Fitting a nanobody to the mRNA interferase RelE/StbE

A binder for the mRNA interferase RelE/StbE from Eubacteriales faces a mixed chemical problem. The site combines a loop bearing exposed aromatic rings with strands that carry both acidic and basic side chains. Covering the rings can release water favorably, but any polar group buried along the way needs a new partner.

The target sequence is: MREVDAVRYSKAAQKFIKKQDAKERNRIKKAIEDNLKHVPATGDIKPLAGFFDGRKRLQIGSIRIIFKYDKDNHLLILSILDIGNRGDIYK

The starting binder, a nanobody of 117 residues, is: QVQLVESGGGLVQAGDSLRLSCAASGRTSGVQELGWFRQAPGKERERVASIDVRGGYTDYADSVKGRFTISRDNAKRTLYLQMNTLKPEDTAVYYCAAAFSSGRKYWGQGTQVTVSS

Predicted complex (target, then binder):
């Protein structure tokens, strides 16, 4: 198991997080820390059809976290591409 | 269905720049990701760059990072690839591609880029 070297959040993900109350923000942050800040990722994960880049989603209750891993030089980067409710993003 | 048509390929010298365009016609509702792929003779097609329609996230193959830039113009329904500091290793047929929420993927016919030393 390898820990990621950094986490990047898209503007869309940041905007969604800012709209949540403190309880939900903490739940999202904990889910990312517990499941995604390492490779292999853990939790309720499925690949997303309709993308070339191999992005996946982590499902936590009604919330979907869209993510992928990138390499930058020798660094392993977790990119959080989007966050939303399961009915609102990506069918 | 969507139709994708690439243009802007050609023969250039190492170090030159070139801009590829991809015009989309037909139905584009449901497109989630657009990208540029390339295939050199005897090699497998590889992703060069992609852009997420919803979030604007871009991703690049390591071999082109810092040299190539993907962009799009929604009003013109056009995808671009700016290729700077071209190398002979960039020689390939370049394909525009679109991925839809249905899972369907569509490809253009390709445009040849040849970089001489």
């Amino acid at each position: 198991m390898r820990e990621v070297d950094a986490v990047r959040y898209s503007k869309a993900a940041q905007k969604f997080i800012k709209k949540q109350d403190a309880k939900e923000r903490n739940r999202i942050k904990k889910a990312i820390e517990d499941n995604l800040k390492h490779v292999p990722a853990t939790g309720d994960i499925k690949p997303l059809a309709g993308f070339f880049d191999g992005r996946k989603r982590l499902q936590i209750g009604s919330i979907r976290i869209i993510f992928k891993y990138d390499k930058d030089n020798h660094l392993l980067i977790l990119s959080i591409l989007d966050i939303g409710n399961r009915g609102d993003i990506y069918k | 269905q969507v139709q994708l048509v690439e243009s802007g390929g050609g023969l250039v010298q190492a170090g030159d720049s070139l801009r590829l365009s991809c015009a989309a016609s037909g139905r584009t509702s449901g497109v989630q990701e657009l990208g540029w792929f390339r295939q050199a003779p005897g090699k497998e097609r590889e992703r060069v760059a992609s852009i997420d329609v919803r979030g604007g996230y871009t991703d690049y193959a390591d071999s082109v990072k810092g040299r190539f830039t993907i962009s799009r113009d929604n009003a013109k329904r056009t995808l671009y690839l700016q290729m700077n500091t071209l190398k002979p290793e960039d020689t390939a047929v370049y394909y525009c591609a679109a991925a839809f929420s249905s899972g369907r993927k569509y490809w253009g016919q390709g445009t040849q880029v040849t970089v001489s030393s």

Residues are numbered sequentially along each chain, without an antibody numbering scheme. Every structure and outcome here is a computed prediction, and none is a laboratory measurement.

In the starting model, the binder's CDR1, CDR3 and framework gather around the target loop from Ala49 to Asp53, while CDR2 forms salt bridges to the target's Arg55, Lys68 and Asp82. Each round mutates the running best, which is initially this design.

Round 1 makes Gly55Leu in CDR2, which is predicted to benefit binding. Glycine has no lasting contact with the target, whereas leucine rests against the target's Asp82. The added side chain probably fills vacant space without introducing a polar group that needs a partner. Gly55Leu is carried forward.

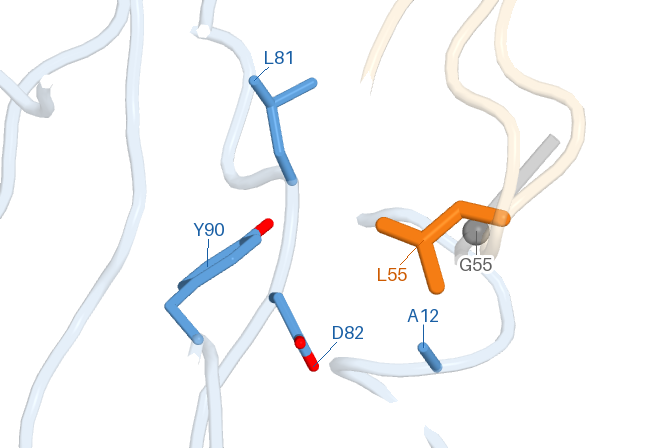
Gly55Leu with target Ala12, Leu81, Asp82 and Tyr90; close-ups show the old side chain in gray, the new one in orange and target residues in blue. In every panel, a dashed line is a polar contact in that particular model; the description keeps to bonds found in a majority of the models.

In round 2, the Gly103Phe variant is expected to bind much less strongly. This CDR3 glycine only grazes the target's Ala49 and Gly50, and with phenylalanine the model finds no convincing arrangement of the complex. The ring may lack room, or the loop may need a backbone shape that glycine allows. The mutation is dropped.

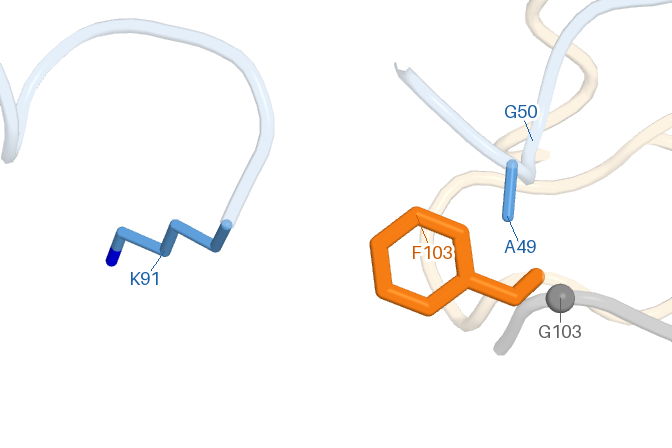
Gly103Phe with target Ala49, Gly50 and Lys91.

Carrying Gln32Tyr in round 3, the binder forms a weaker predicted interaction than the running best. In CDR1, glutamine hydrogen bonds to the backbone of target Ala49 and Gly50 and touches Phe51. Tyrosine lies against target Gly50, Phe51 and Tyr90 but makes neither bond. A rigid ring may suit this stretch of backbone less well than a flexible polar chain, and Gln32 stays.

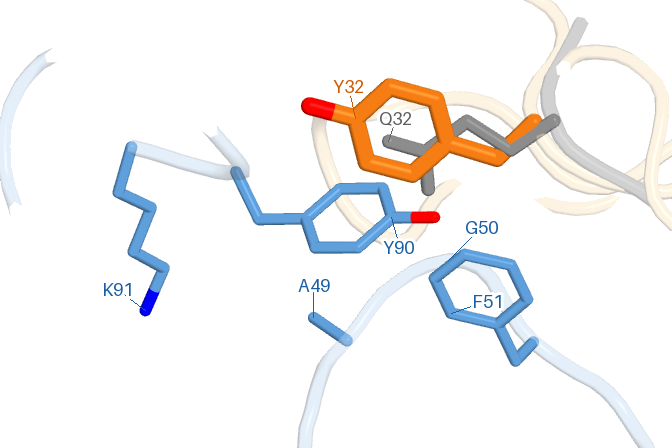
Gln32Tyr with target Ala49, Gly50, Phe51, Tyr90 and Lys91.

Round 4 compares Glu33Asp with the running best, and predicted binding is much stronger. Both versions of this CDR1 residue touch the target's Phe51 and Phe52 and hydrogen bond to the backbone of Phe52. Glutamate also presses against the target's Asp53 and bonds to its backbone, contacts that the shorter aspartate gives up. The like charges remain near each other, but withdrawing one carboxylate plausibly eases repulsion or crowding. Although binder Trp107 loses contact with target Phe52, Glu33Asp joins the running best.

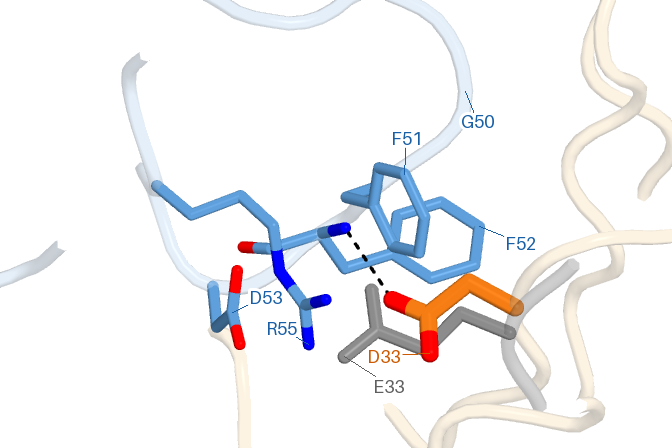
Glu33Asp with target Gly50, Phe51, Phe52, Asp53 and Arg55.

Asp33Thr, in round 5, is predicted to be highly detrimental. Threonine still touches both target phenylalanines, but its hydrogen bond goes to the backbone of Gly50 instead of Phe52, and binder Gln32 loses its own bond to Gly50. Removing the charge near target Asp53 is therefore not enough. The position seems to need a short side chain that preserves the Phe52 backbone bond, so aspartate is retained.

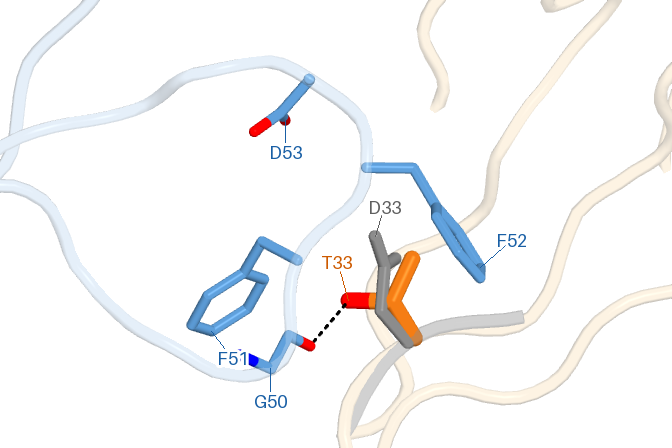
Asp33Thr with target Gly50, Phe51, Phe52 and Asp53.

The Arg54Trp variant of round 6 is predicted to bind far less strongly. This CDR2 arginine forms a salt bridge with the target's Asp82, whereas tryptophan finds no stable contact. The binder shifts on the target, and its Gln32 loses the bond to target Gly50. The charge pair likely helps hold the binder in register, and Arg54 stays.

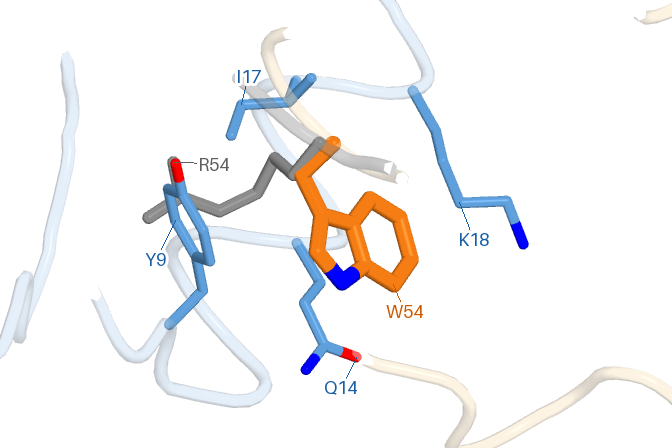
Arg54Trp with target Tyr9, Gln14, Ile17 and Lys18, the old binder superimposed on the new pose.

With Gly35Pro in round 7, the modelled interaction is weaker than that of the running best. At the end of CDR1, proline makes fuller contact with target Phe52 than glycine does, and binder Trp107 returns to that ring. However, binder Arg47 leaves the ring and approaches the target's Lys68, while binder Asp62 nears the target's Asp72. These like-charge encounters, or proline's constraint on the backbone, may outweigh the added packing. Glycine is kept.

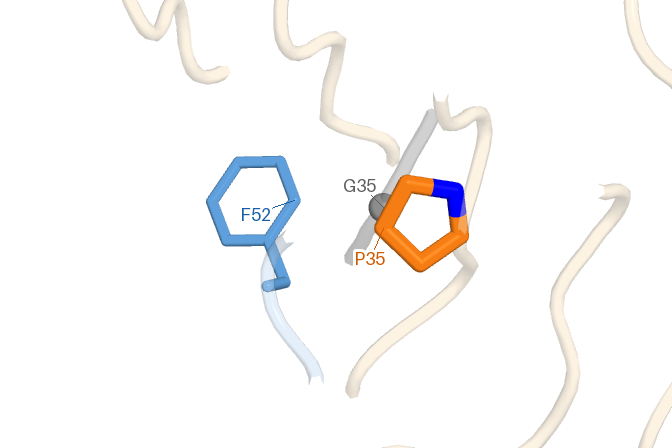
Gly35Pro with target Phe52.

Round 8 sets Phe100Tyr against the running best, and predicted binding is about equivalent. Either ring at this CDR3 position merely brushes the target's Gly50, so the added hydroxyl apparently has little to gain or disturb. The mutation is not adopted.

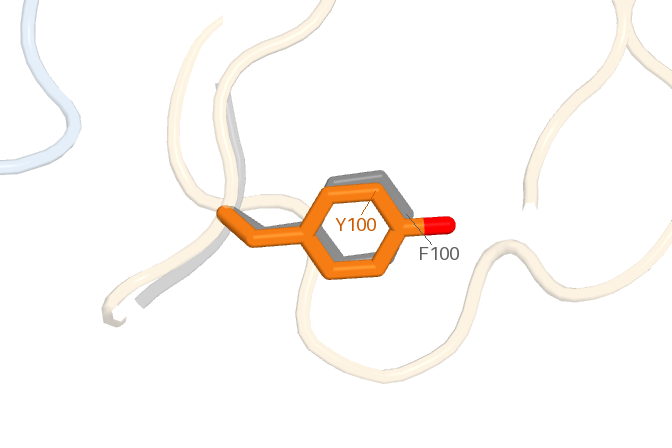
Phe100Tyr, with no target residue close enough to draw.

Applied in round 9, Leu55Asn is predicted to be detrimental. Asparagine replaces leucine's packing against target Asp82 with a hydrogen bond to it. Such a bond may bring little net benefit, because both partners must give up bonds to water to form it. Leucine remains.

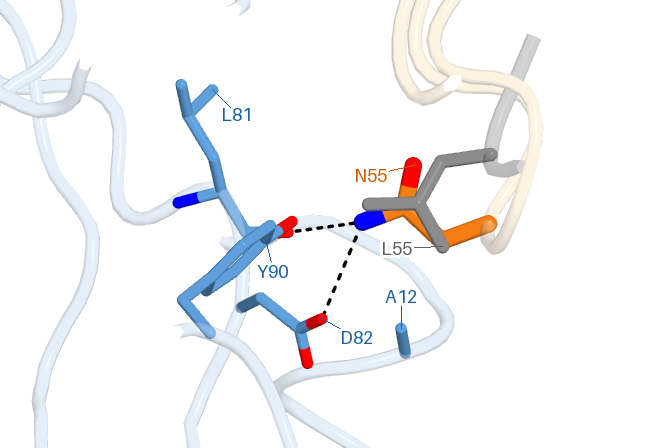
Leu55Asn with target Ala12, Leu81, Asp82 and Tyr90.

In round 10, the Ala99Gln variant is expected to bind much less strongly. The small CDR3 alanine sits against the target's Gly50 and Phe52, and glutamine leaves the model unable to place the binder reliably. A space suited to a methyl group probably cannot take a long polar side chain, and Ala99 stays.

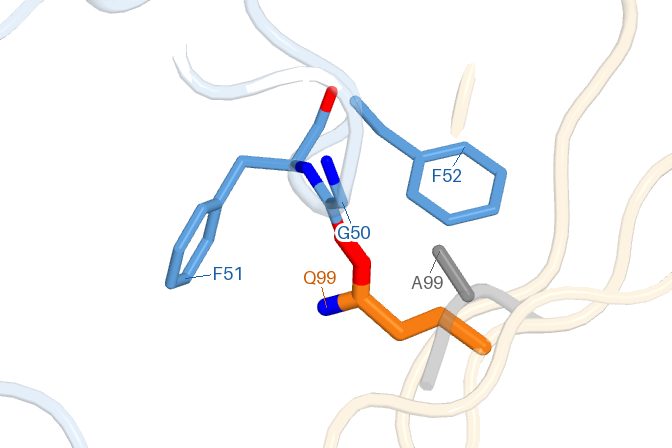
Ala99Gln with target Gly50, Phe51 and Phe52.

Carrying Arg54His in round 11, the binder is expected to interact more weakly than the running best. The salt bridge to target Asp82 disappears, and histidine establishes nothing lasting in its place. Shorter and mostly uncharged at neutral pH, it appears to lack both the reach and the charge required. Arginine is retained.

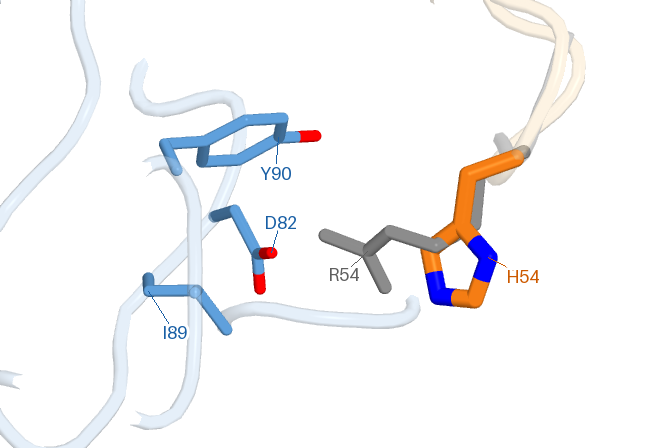
Arg54His with target Asp82, Ile89 and Tyr90.

Round 12 tests Gly103Val against the running best, and predicted binding is far weaker. Valine does not maintain glycine's light touch on target Ala49 and Gly50, and binder Gln32 loses its bond to Gly50. Together with the phenylalanine result, this suggests that glycine matters for its small size or backbone freedom. The mutation is rejected.

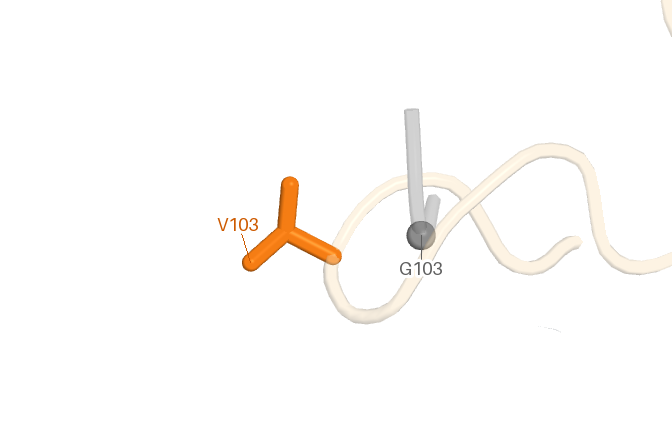
Gly103Val, with the old binder superimposed on the new pose and no target residue close enough to draw.

Round 13 applies Asp52Ser/Arg54Val, which is predicted to be strongly detrimental. The CDR2 salt bridges from Asp52 to target Arg55 and from Arg54 to target Asp82 both vanish. Serine touches target Phe51, valine has no persistent partner, and binder Gln32 again loses its bond to target Gly50. Losing Arg54 is costly in other variants, so the separate effect of Asp52Ser is unknown. Neither mutation is kept.

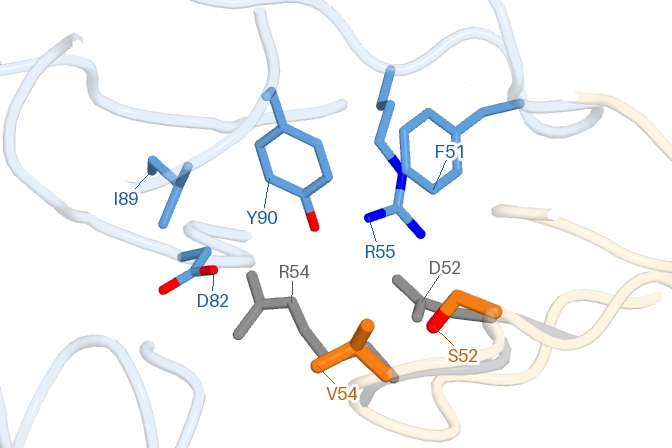
Asp52Ser/Arg54Val with target Phe51, Arg55, Asp82, Ile89 and Tyr90.

The Gln32Arg/Tyr57Ile variant of round 14 is predicted to bind more strongly. Arginine keeps the hydrogen bond to the backbone of target Ala49 and lies along Gly50, Phe51 and Tyr90. Glutamine's bond to target Gly50 is lost, but the backbone of binder Asp33 now bonds to that of Gly50. In CDR2, isoleucine retains tyrosine's contact with target Leu81 while giving up the contact with Lys68 and the hydrogen bond to Asp70. This round alone cannot divide the credit, and both mutations are carried forward.

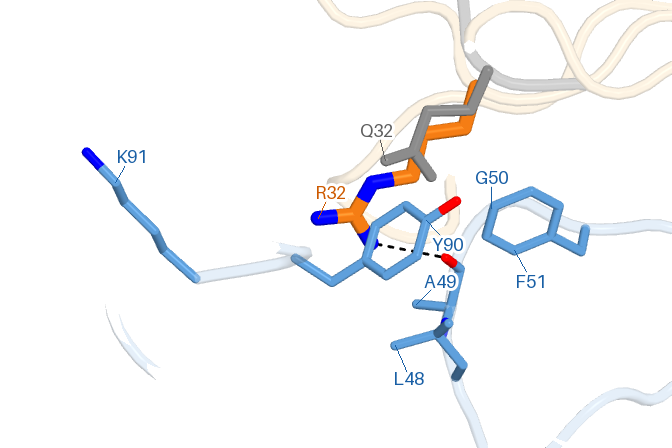
Gln32Arg with target Leu48, Ala49, Gly50, Phe51, Tyr90 and Lys91.

With Leu55Trp in round 15, the computed interaction is weaker than that of the running best. Leucine by now touches target Ala12 as well as Asp82, and tryptophan keeps both contacts and adds a hydrogen bond to Asp82. Elsewhere, binder Lys65 bonds to the backbone of target Lys71, while binder Asp33 comes near the like-charged target Asp53. The contacts do not clearly explain the loss, though the indole may be too bulky. Leucine stays.

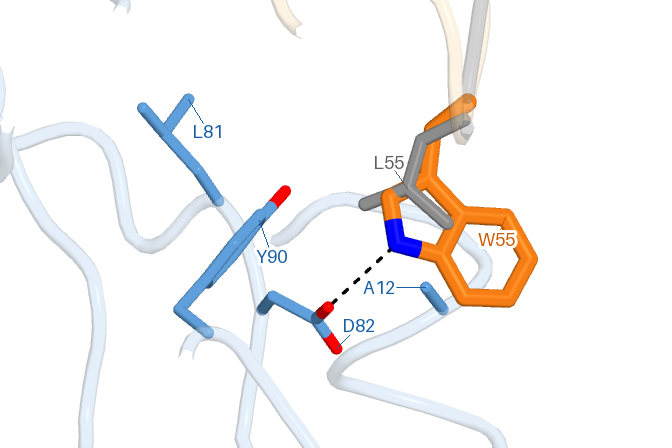
Leu55Trp with target Ala12, Leu81, Asp82 and Tyr90.

Round 16 compares Phe100Tyr with the updated running best, and predicted binding is roughly equivalent. Phenylalanine skims target Ala49 and Gly50, and tyrosine only Gly50. The backbone bond between binder Asp33 and target Gly50 disappears without evident cost. The position still looks peripheral, and Phe100 is retained.

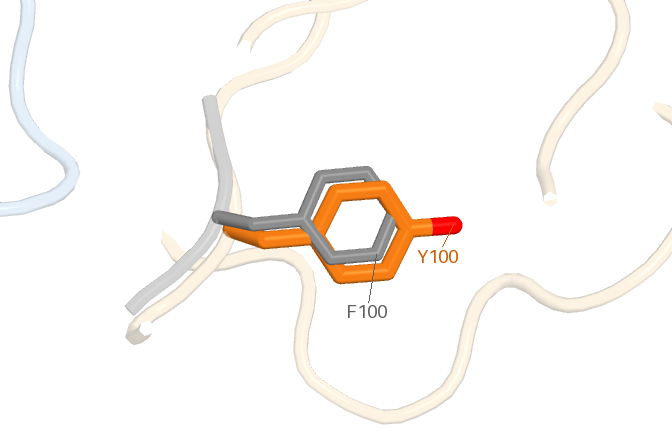
Phe100Tyr, with no target residue near enough to show.

In round 17, Arg32Gln is predicted to be about neutral for binding. The restored glutamine touches only target Phe51, losing arginine's bond to Ala49 and contacts with Gly50 and Tyr90. The backbone bond from binder Asp33 to target Gly50 also goes, while binder Arg47 and Lys65 gain bonds to the backbone of target Phe52 and Lys71, respectively. Position 32 can thus forgo its hydrogen bonds, so their loss may not be the whole explanation for Gln32Tyr. Because this variant keeps Tyr57Ile and performs comparably, isoleucine probably supplies most of the gain in round 14, perhaps by fitting better against target Leu81. The running best keeps Arg32.

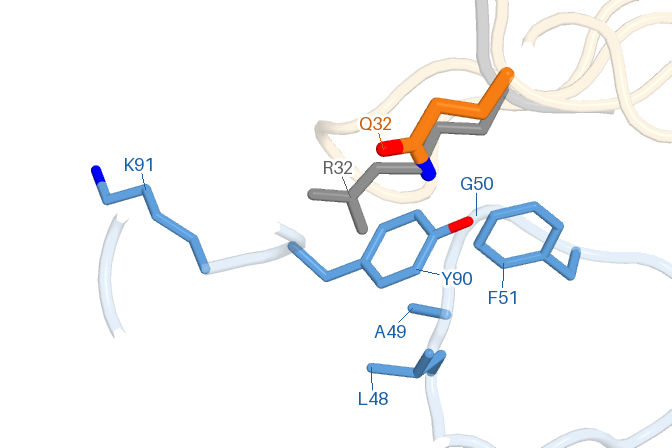
Arg32Gln with target Leu48, Ala49, Gly50, Phe51, Tyr90 and Lys91.

The best design overall is Gln32Arg/Glu33Asp/Gly55Leu/Tyr57Ile. Its interface is modelled with confidence, and it is predicted to bind far better than the starting nanobody.

Its sequence is: QVQLVESGGGLVQAGDSLRLSCAASGRTSGVRDLGWFRQAPGKERERVASIDVRLGITDYADSVKGRFTISRDNAKRTLYLQMNTLKPEDTAVYYCAAAFSSGRKYWGQGTQVTVSS

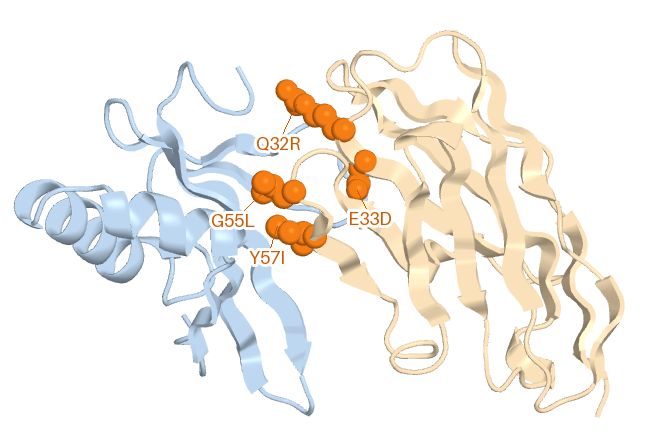
The final complex, with the target in pale blue, the binder in pale orange and side chains that differ from the start as orange spheres.

The predictions favor a binder that fits closely around the target loop from Ala49 to Phe52. Target Phe52 is the hub, surrounded by binder Asp33, Phe37, Arg47, Ser50, Ala97, Ala99 and Lys105. Binder position 33 does best with a short carboxylate that bonds to the loop's backbone, and position 32 accepts flexible, polar glutamine or arginine. Alanine is preferred at 99 and glycine at 35 and 103, while position 100 tolerates phenylalanine or tyrosine.

In CDR2, the predictions favor complementary charges beside moderately sized aliphatic groups. Binder Arg54 pairs with target Asp82, and every replacement tried lowers predicted binding. Binder Asp52 and Asp59 pair with target Arg55 and Lys68, although neither is tested alone. Leucine suits binder position 55, against target Ala12 and Asp82, and isoleucine appears to suit 57, against target Leu81. The changes to avoid are added bulk beside the target loop, a ring at 32, proline at 35, loss of the arginine at 54, and trading leucine at 55 for a side chain that hydrogen bonds to Asp82.